One isoleucine of the target meets the binder's opening strand, the loop after it and its second helix all at once. The target is a gamma-butyrobetaine hydroxylase-like N-terminal domain-containing protein from Myxococcota, and its partner is a 72-residue minibinder. Nothing here is measured in a lab: the structures are predicted, and each outcome is a computed judgement of the interface.

Target sequence: MMSDEEVVPIEMRAPEGARVMEIDWSDGTSTRHPHVVLRGFCPCAHCQGHQGPIQWAGDFEGASLDITSIEEVGSYAVRIAWGDGHATGIYTWRHLRALGPLGEGSLDDARNARFGR

Starting binder: QEPSWAAKTEKQFRRAILSGLRNARGDKERFRERLIKMFRVMERYISKETFLRLVKEVMRENGVDWDLDLGL

This is the structural model for those sequences.
């Protein structure tokens, strides 16, 4: 079903030890976001360069997969800070929703996925 | 301890309610079901009375005059 209407998050949770961030959305749906997928698709220019689709930036591990903060940016995104000090990624609601299907797929599916900016 | 973000202000709650209204596409029961789910997430941040007031205000502001019983 296509929708032209904005869907916004209600809550985001990154339970310690689970390495999965969960989002509840205003349309009644929920998405799960493995930290490896979130980090792998960090949208910042350092991870993605300045042009082209957002794509798999690398196989991160350890502290690079620990979420240390989630801070709202404007009314459209959150900044996610990681345990290795990486904190330049601004994840829009659109990007987070686009990543949703990867929460149920294999890591190989994630490595091959591409998203618009 | 656990990193998190949540809607916390009236502006954020109104925006979420409006999103639910628009995504219901005129279907009263769909909107009712979404509001119930939405409140179950929001209830630790907003009272039932405040939530219901905001729902009514958002509906009025958008020309919707539904009598909703959410059963909350």
């Amino acid at each position: 079903m296509m929708s032209d209407e904005e869907v916004v998050p209600i809550e985001m949770r990154a339970p310690e030890g689970a390495r999965v961030m969960e989002i509840d959305w205003s349309d009644g749906t929920s998405t799960r976001h493995p930290h490896v997928v979130l980090r792998g698709f960090c949208p910042c220019a350092h991870c993605q360069g300045h042009q082209g689709p957002i794509q798999w930036a690398g196989d991160f591990e350890g502290a690079s997969l620990d979420i240390t903060s989630i801070e709202e940016v404007g009314s459209y995104a959150v900044r996610i800070a990681w345990g290795d000090g990486h904190a330049t990624g601004i994840y829009t609601w659109r990007h987070l929703r686009a990543l949703g299907p990867l929460g149920e797929g294999s890591l190989d599916d994630a490595r091959n996925a591409r998203f618009g900016r | 301890q656990e990193p998190s973000w949540a809607a916390k202000t009236e502006k954020q709650f109104r925006r979420a309610i409006l999103s639910g209204l628009r995504n219901a596409r005129g279907d009263k029961e769909r909107f009712r079901e979404r509001l119930i789910k939405m409140f179950r997430v929001m209830e630790r941040y907003i009272s039932k009375e405040t939530f219901l007031r905001l729902v009514k205000e958002v509906m009025r502001e958008n020309g919707v005059d539904w009598d909703l019983d959410l059963g909350l």

The binder's strand pairs with the target's backbone from that isoleucine, Ile10, to Ala14. Its first helix lies along target Glu5, Glu6 and Val8, and its second reaches target Asp24 to Gly28. Each mutant is made from and compared with the baseline, the best design so far.

## Position 23

Lysine in place of Asn23 makes a far poorer predicted binder than the start. The asparagine rests against target Glu5 and hydrogen-bonds to the backbone of Glu6. The mutant cannot be placed reliably on the target, so no contacts explain the loss, but nearby acidic residues are evidently not enough to make lysine fit.

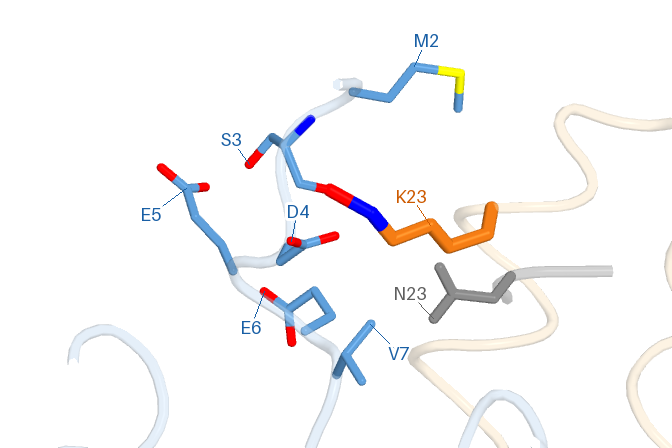
Lysine in place of Asn23 beside target Met2 to Val7, with the old side chain gray, the new one orange and the target's residues blue. Here and below, any dashes link polar atoms that lie close in one sampled model; only those that persist from model to model count as bonds in the text.

## Positions 5 and 41

With histidine in place of Trp5 and lysine in place of Val41, the mutant is a much poorer predicted binder. The tryptophan covers target Pro9 to Met12, Ile70 and Val78 and hydrogen-bonds to Glu72, while the valine sits on target Ile10, Glu11 and Asp24. No dependable complex emerges. A smaller ring on that broad patch, or a charge against Ile10, could be responsible.

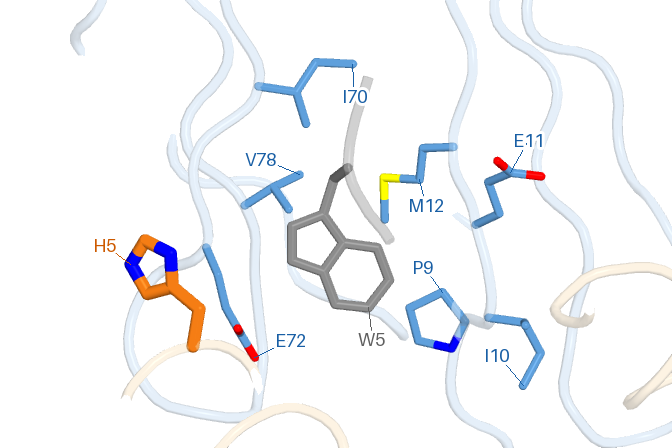
Histidine in place of Trp5, overlaid on the earlier pose, near target Met12, Ile70, Glu72 and Val78.

## Positions 19 and 38

Methionine in place of Ser19 and tyrosine in place of Met38 give a far poorer predicted binder. The serine hydrogen-bonds to target Ser26 and the backbone of Glu6, and binder Met38 also leans on Ser26. The mutant's placement is uncertain. Both mutations add bulk near the same target residue, so crowding is plausible, as is the loss of the serine's hydroxyl.

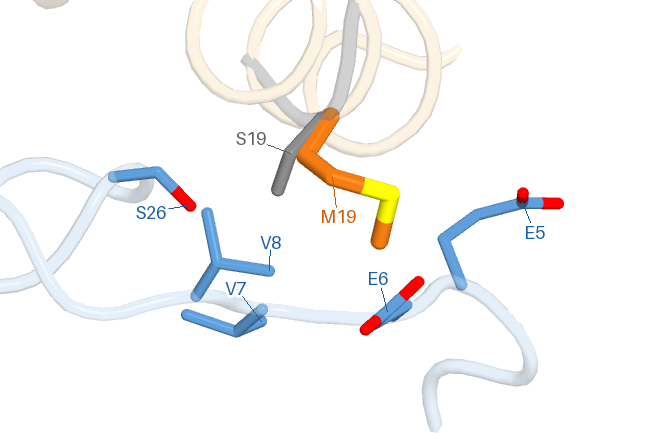
Methionine in place of Ser19, overlaid on the earlier pose, near target Glu6, Val8 and Ser26.

## Positions 15 and 41

The mutant with alanine in place of Arg15 and leucine in place of Val41 is a poorer predicted binder. Arginine forms a salt bridge with target Glu6, lies against Val8 and hydrogen-bonds to the backbone of Ser75, whereas alanine only grazes Val8. Leucine keeps target Ile10 and Asp24 but loses Glu11. Binder Asn23 and Met38 lose packing too, and either mutation may contribute.

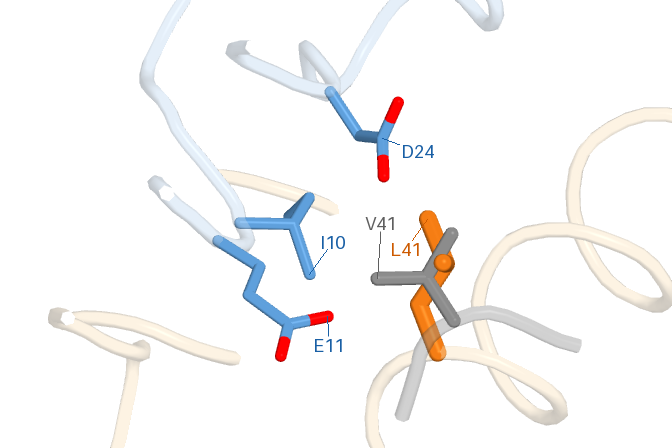
Leucine in place of Val41, with target Ile10, Glu11 and Asp24.

## Positions 15 and 23

Leucine in place of both Arg15 and Asn23 yields a better predicted binder, which becomes the baseline. Binder Leu15 gives up the arginine's polar bonds and only brushes target Val8 and Ser75. Binder Leu23 trades a hydrogen bond for packing against target Met2, Glu6, Val7 and Asp27. That wider nonpolar contact is the likelier source of the gain, though the mutations are not tested separately.

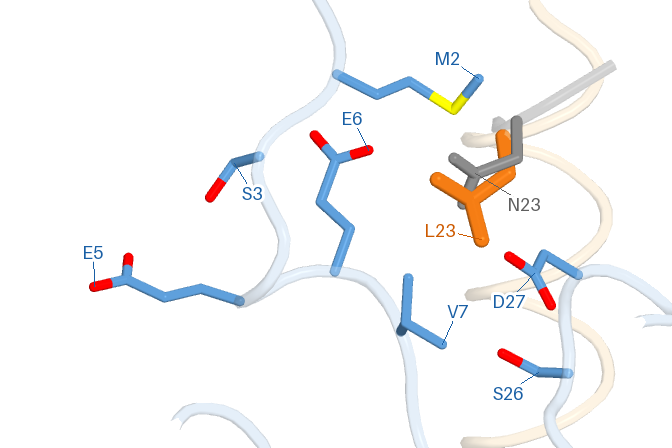
Leucine in place of Asn23, among target Met2, Glu6, Val7 and Asp27.

## Positions 7 and 25

Isoleucine in place of Ala7, together with serine in place of Arg25, makes a poorer predicted binder. The isoleucine keeps the backbone hydrogen bond to target Ile10 and adds packing there. The serine loses the arginine's salt bridge to target Glu6 and its contact with Met1. Elsewhere, binder Tyr45 gains target Glu11 while binder Leu23 leaves Val7. The lost charge pair may outweigh the additions.

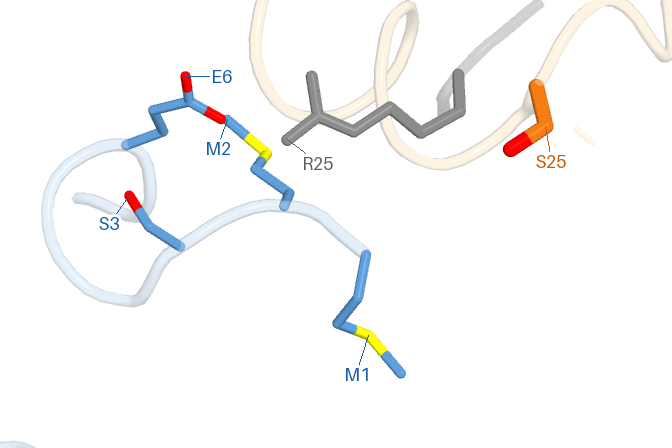
Serine in place of Arg25, with target Met1, Met2, Ser3 and Glu6.

## Position 5

With methionine in place of Trp5 as its only mutation, this mutant is a far poorer predicted binder. The tryptophan spans target Pro9 to Met12, Ile70, Glu72 and Val78, and without it no convincing arrangement is found. Methionine is hydrophobic but narrow and flexible, which suggests that this patch needs the broad, rigid indole ring.

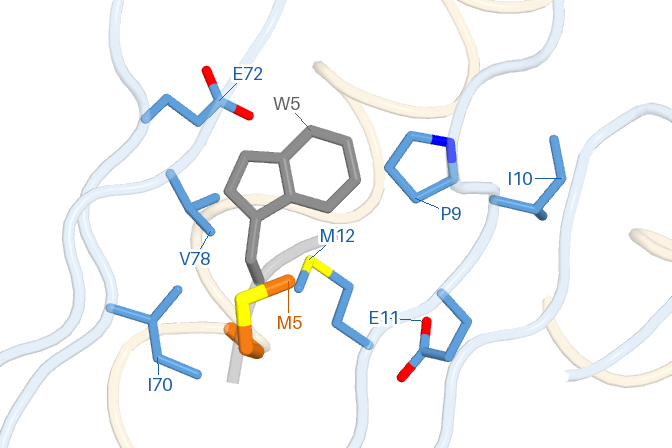
Methionine in place of Trp5, facing target Pro9, Met12, Ile70 and Val78.

## Positions 2 and 22

Leucine in place of Glu2 and methionine in place of Arg22 produce a much poorer predicted binder. The glutamate touches target Pro15 and the arginine touches target Glu6, but neither replacement holds a lasting contact. Binder Pro3 also comes off target Ile70, and binder Leu23 off Met2. Hydrophobic side chains seem to offer little where they find no surface to cover.

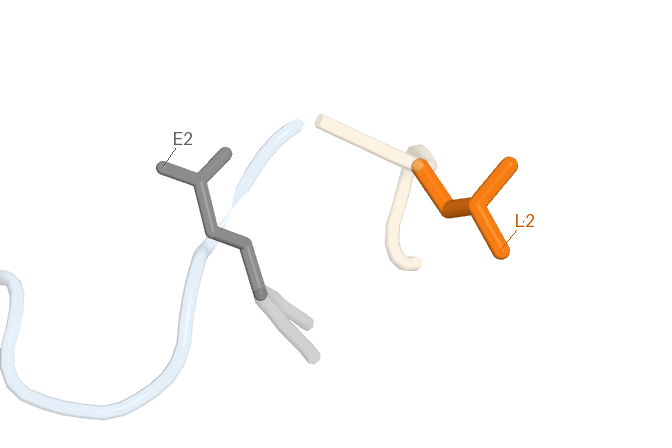
Leucine in place of Glu2, with the old binder overlaid on the new pose and no target residue near enough to draw.

## Position 4

Arginine in place of Ser4 gives a better predicted binder and is carried forward. The serine only skims the target. Binder Arg4 pairs its backbone with target Met12, hydrogen-bonds to the backbones of Ala14, Ile67 and Thr68, and lies against Ile70. Its neighbour Pro3 shifts from target Ala14 and Ile67 to Glu11. The arginine's reach and hydrogen-bond donors probably let it fill the spot the proline vacates.

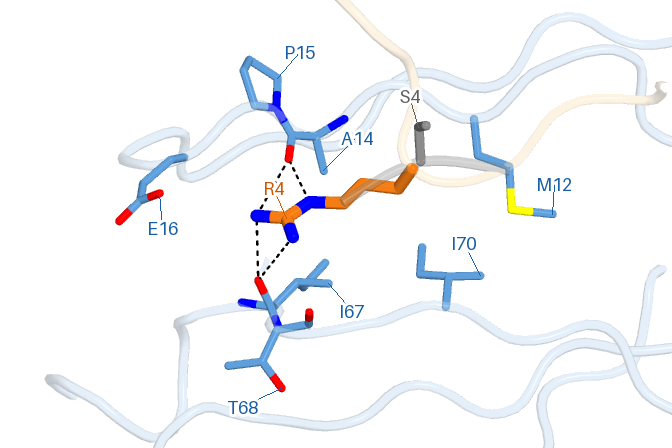
Arginine in place of Ser4, with target Met12, Ala14, Ile67, Thr68 and Ile70.

## Positions 3 and 12

Carrying histidine in place of both Pro3 and Gln12, the mutant is a far poorer predicted binder. Binder His3 takes up target Ala14, Ile67, Thr68 and Ile70, while binder Arg4 loses its bonds to Met12 and Ala14. Binder His12 exchanges the glutamine's hydrogen bond to target Glu72 for contacts with Val8 and Pro9. With gains as well as losses, the contacts do not explain so large a drop.

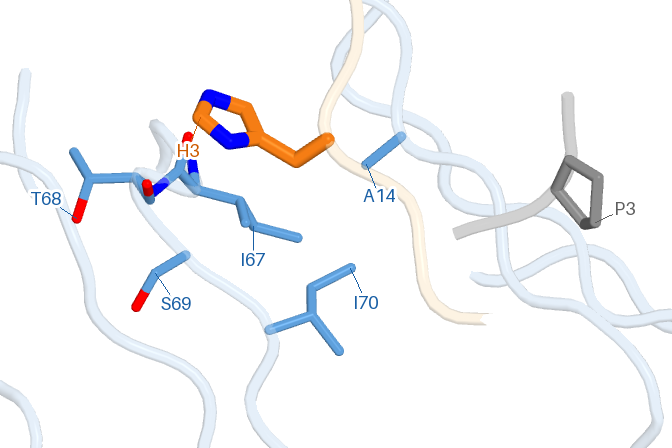
Histidine in place of Pro3 near target Ala14 and Ile67 to Ile70, with the old binder overlaid on the new pose.

## Position 5 again

Lysine in place of Trp5 leaves a much poorer predicted binder. The tryptophan lies across target Pro9 to Met12, Ile70 and Glu72, whereas the mutant has no well-defined position. Although target Glu11 and Glu72 offer opposite charges, a slim, charged chain presumably cannot cover the nonpolar surface beside them.

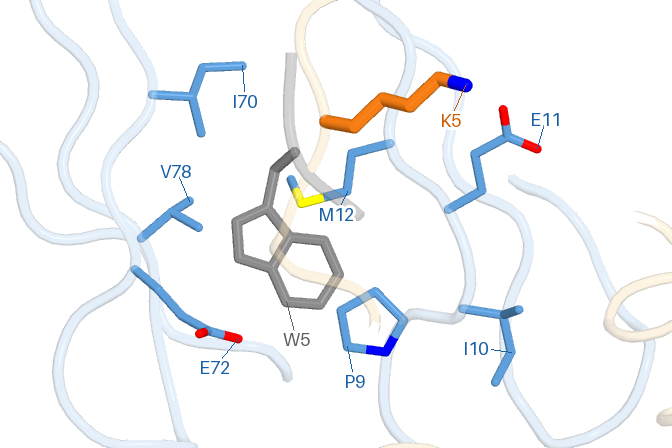
Lysine in place of Trp5, near target Glu11, Met12, Ile70 and Glu72.

## Positions 13 and 23

Tyrosine in place of Phe13 with asparagine in place of Leu23 is a poorer predicted binder. Neither aromatic residue makes steady contact with the target. The leucine sits against target Glu6, Val7 and Asp27, while asparagine hardly reaches the first two. This fits a preference for leucine, but the binder's strand also shifts, and the tyrosine could act indirectly.

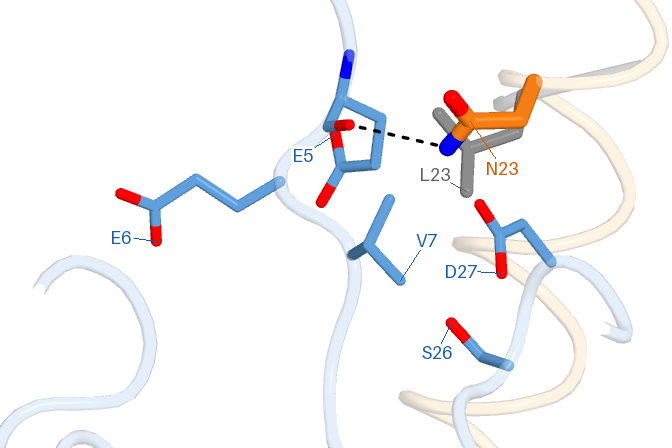
Asparagine in place of Leu23, beside target Glu6, Val7 and Asp27.

## Positions 4 and 5

Serine in place of Arg4 and phenylalanine in place of Trp5 make a far poorer predicted binder. The serine loses the arginine's hydrogen bonds, and binder Pro3 returns to target Ala14 and Ile67. Phenylalanine keeps the backbone pairing with target Met12 and touches Pro9, Glu72 and Val78, but misses Ile10, Glu11 and Ile70. The smaller ring probably adds to the cost of removing the arginine.

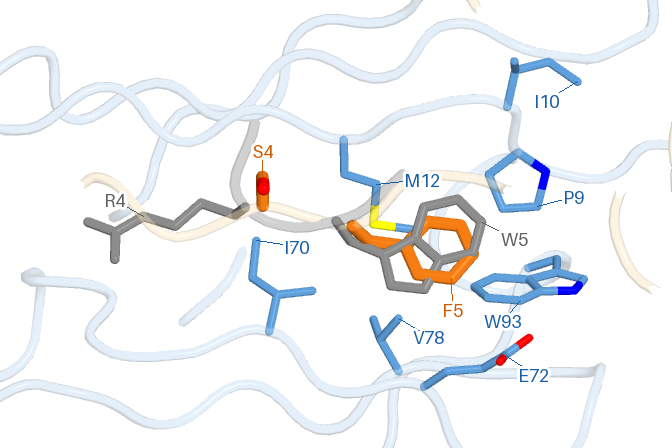
Phenylalanine in place of Trp5 and serine in place of Arg4, with target Pro9, Met12, Ile70, Val78 and Trp93.

## Positions 4 and 44

When serine in place of Arg4 comes with lysine in place of Arg44, the result is a poorer predicted binder. The lysine forms a salt bridge with target Glu11, which binder Arg44 scarcely meets. Serine again gives up the hydrogen bonds to target Met12, Ala14, Ile67 and Thr68, and the new charge pair apparently fails to compensate.

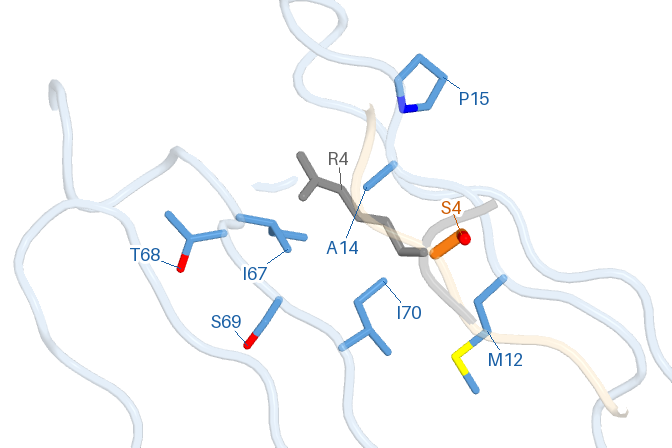
Serine in place of Arg4, near target Met12, Ala14, Ile67 and Thr68.

## Positions 3 and 15

With valine in place of Pro3 and arginine in place of Leu15, the mutant is a better predicted binder and the new baseline. Valine, which unlike proline has a backbone NH, pairs with target Ala14 and nestles against Ile67 to Ile70. Binder Arg4 moves to target Glu11, and binder Gln1 pairs with Glu16. The restored Arg15 meets target Val8, hydrogen-bonds to the Ser75 backbone and forms a salt bridge with Glu72. Either mutation could supply the gain.

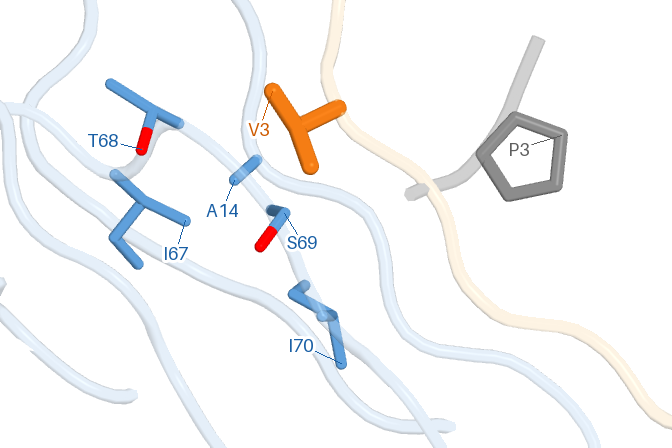
Valine in place of Pro3 near target Ala14 and Ile67 to Ile70, with the old binder overlaid on the new pose.

## Positions 16 and 19

Glycine in place of Ala16 and aspartate in place of Ser19 give a much poorer predicted binder. The alanine lightly touches target Val8, Ile10 and Ser26, and the serine hydrogen-bonds to Ser26 and the Glu6 backbone. No trustworthy complex is predicted. Glycine may loosen the helix, and aspartate may be repelled by this acidic part of the target.

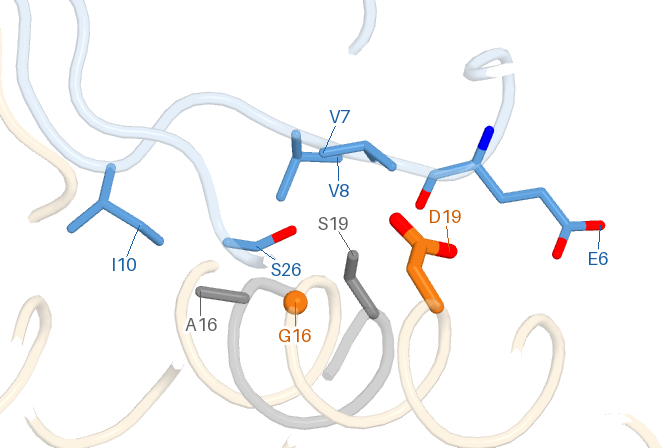
Aspartate in place of Ser19 and glycine in place of Ala16, with target Glu6, Val8, Ile10 and Ser26.

## Positions 1 and 38

Methionine in place of Gln1 and valine in place of Met38 make a comparable predicted binder, so the baseline stays. Binder Met1 still hydrogen-bonds to target Glu16 through its backbone. The valine keeps target Ile10 and adds Ser26, while binder Trp5 loses Val78. Both positions appear to tolerate these mutations.

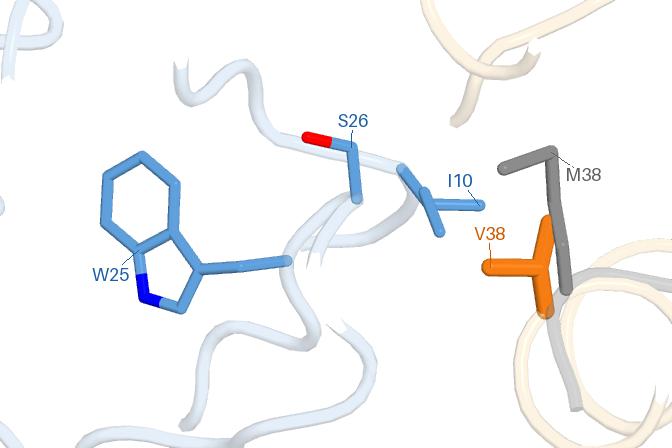
Valine in place of Met38, beside target Ile10, Trp25 and Ser26.

## The final design

The best design overall is: QEVRWAAKTEKQFRRAILSGLRLARGDKERFRERLIKMFRVMERYISKETFLRLVKEVMRENGVDWDLDLGL

It carries valine in place of Pro3, arginine in place of Ser4 and leucine in place of Asn23, and is a far better predicted binder than the start, with a confidently modelled interface.

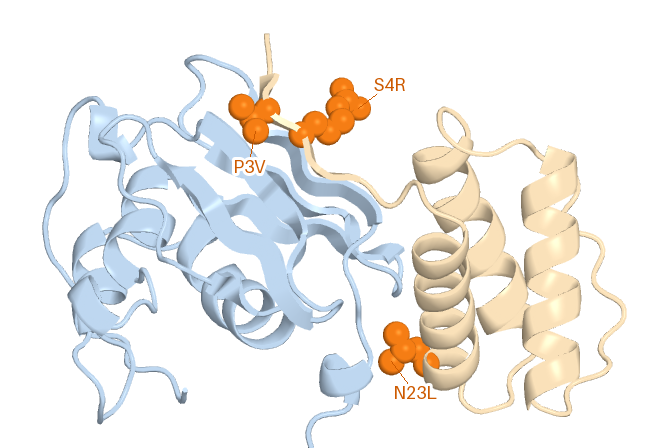
The whole final complex, with the target pale blue, the binder pale orange and the side chains that differ from the start as orange spheres.

## What the target wants

The predictions favor a binder strand that pairs with the target's backbone from Ile10 to Glu16. Tryptophan at binder position 5, covering target Met12, Ile70 and Val78, is the clearest preference. Arginine at position 4 helps as a single mutation, and valine at position 3 appears to suit the patch around target Ile67.

Along the binder's first helix and the next loop, they favor a small hydrogen-bonding serine at 19, leucine at 23, and arginines at 15, 22 and 25 near target Glu72 and Glu6. Nonpolar side chains at binder positions 38, 41 and 42 cover target Ile10. These preferences rest mostly on paired mutations or contacts alone, so they are less certain.

The predictions argue against replacing binder Trp5 or putting lysine at 23 and, more tentatively, against bulk or negative charge at 19, lysine at 41, and hydrophobic replacements for binder Glu2 and Arg22.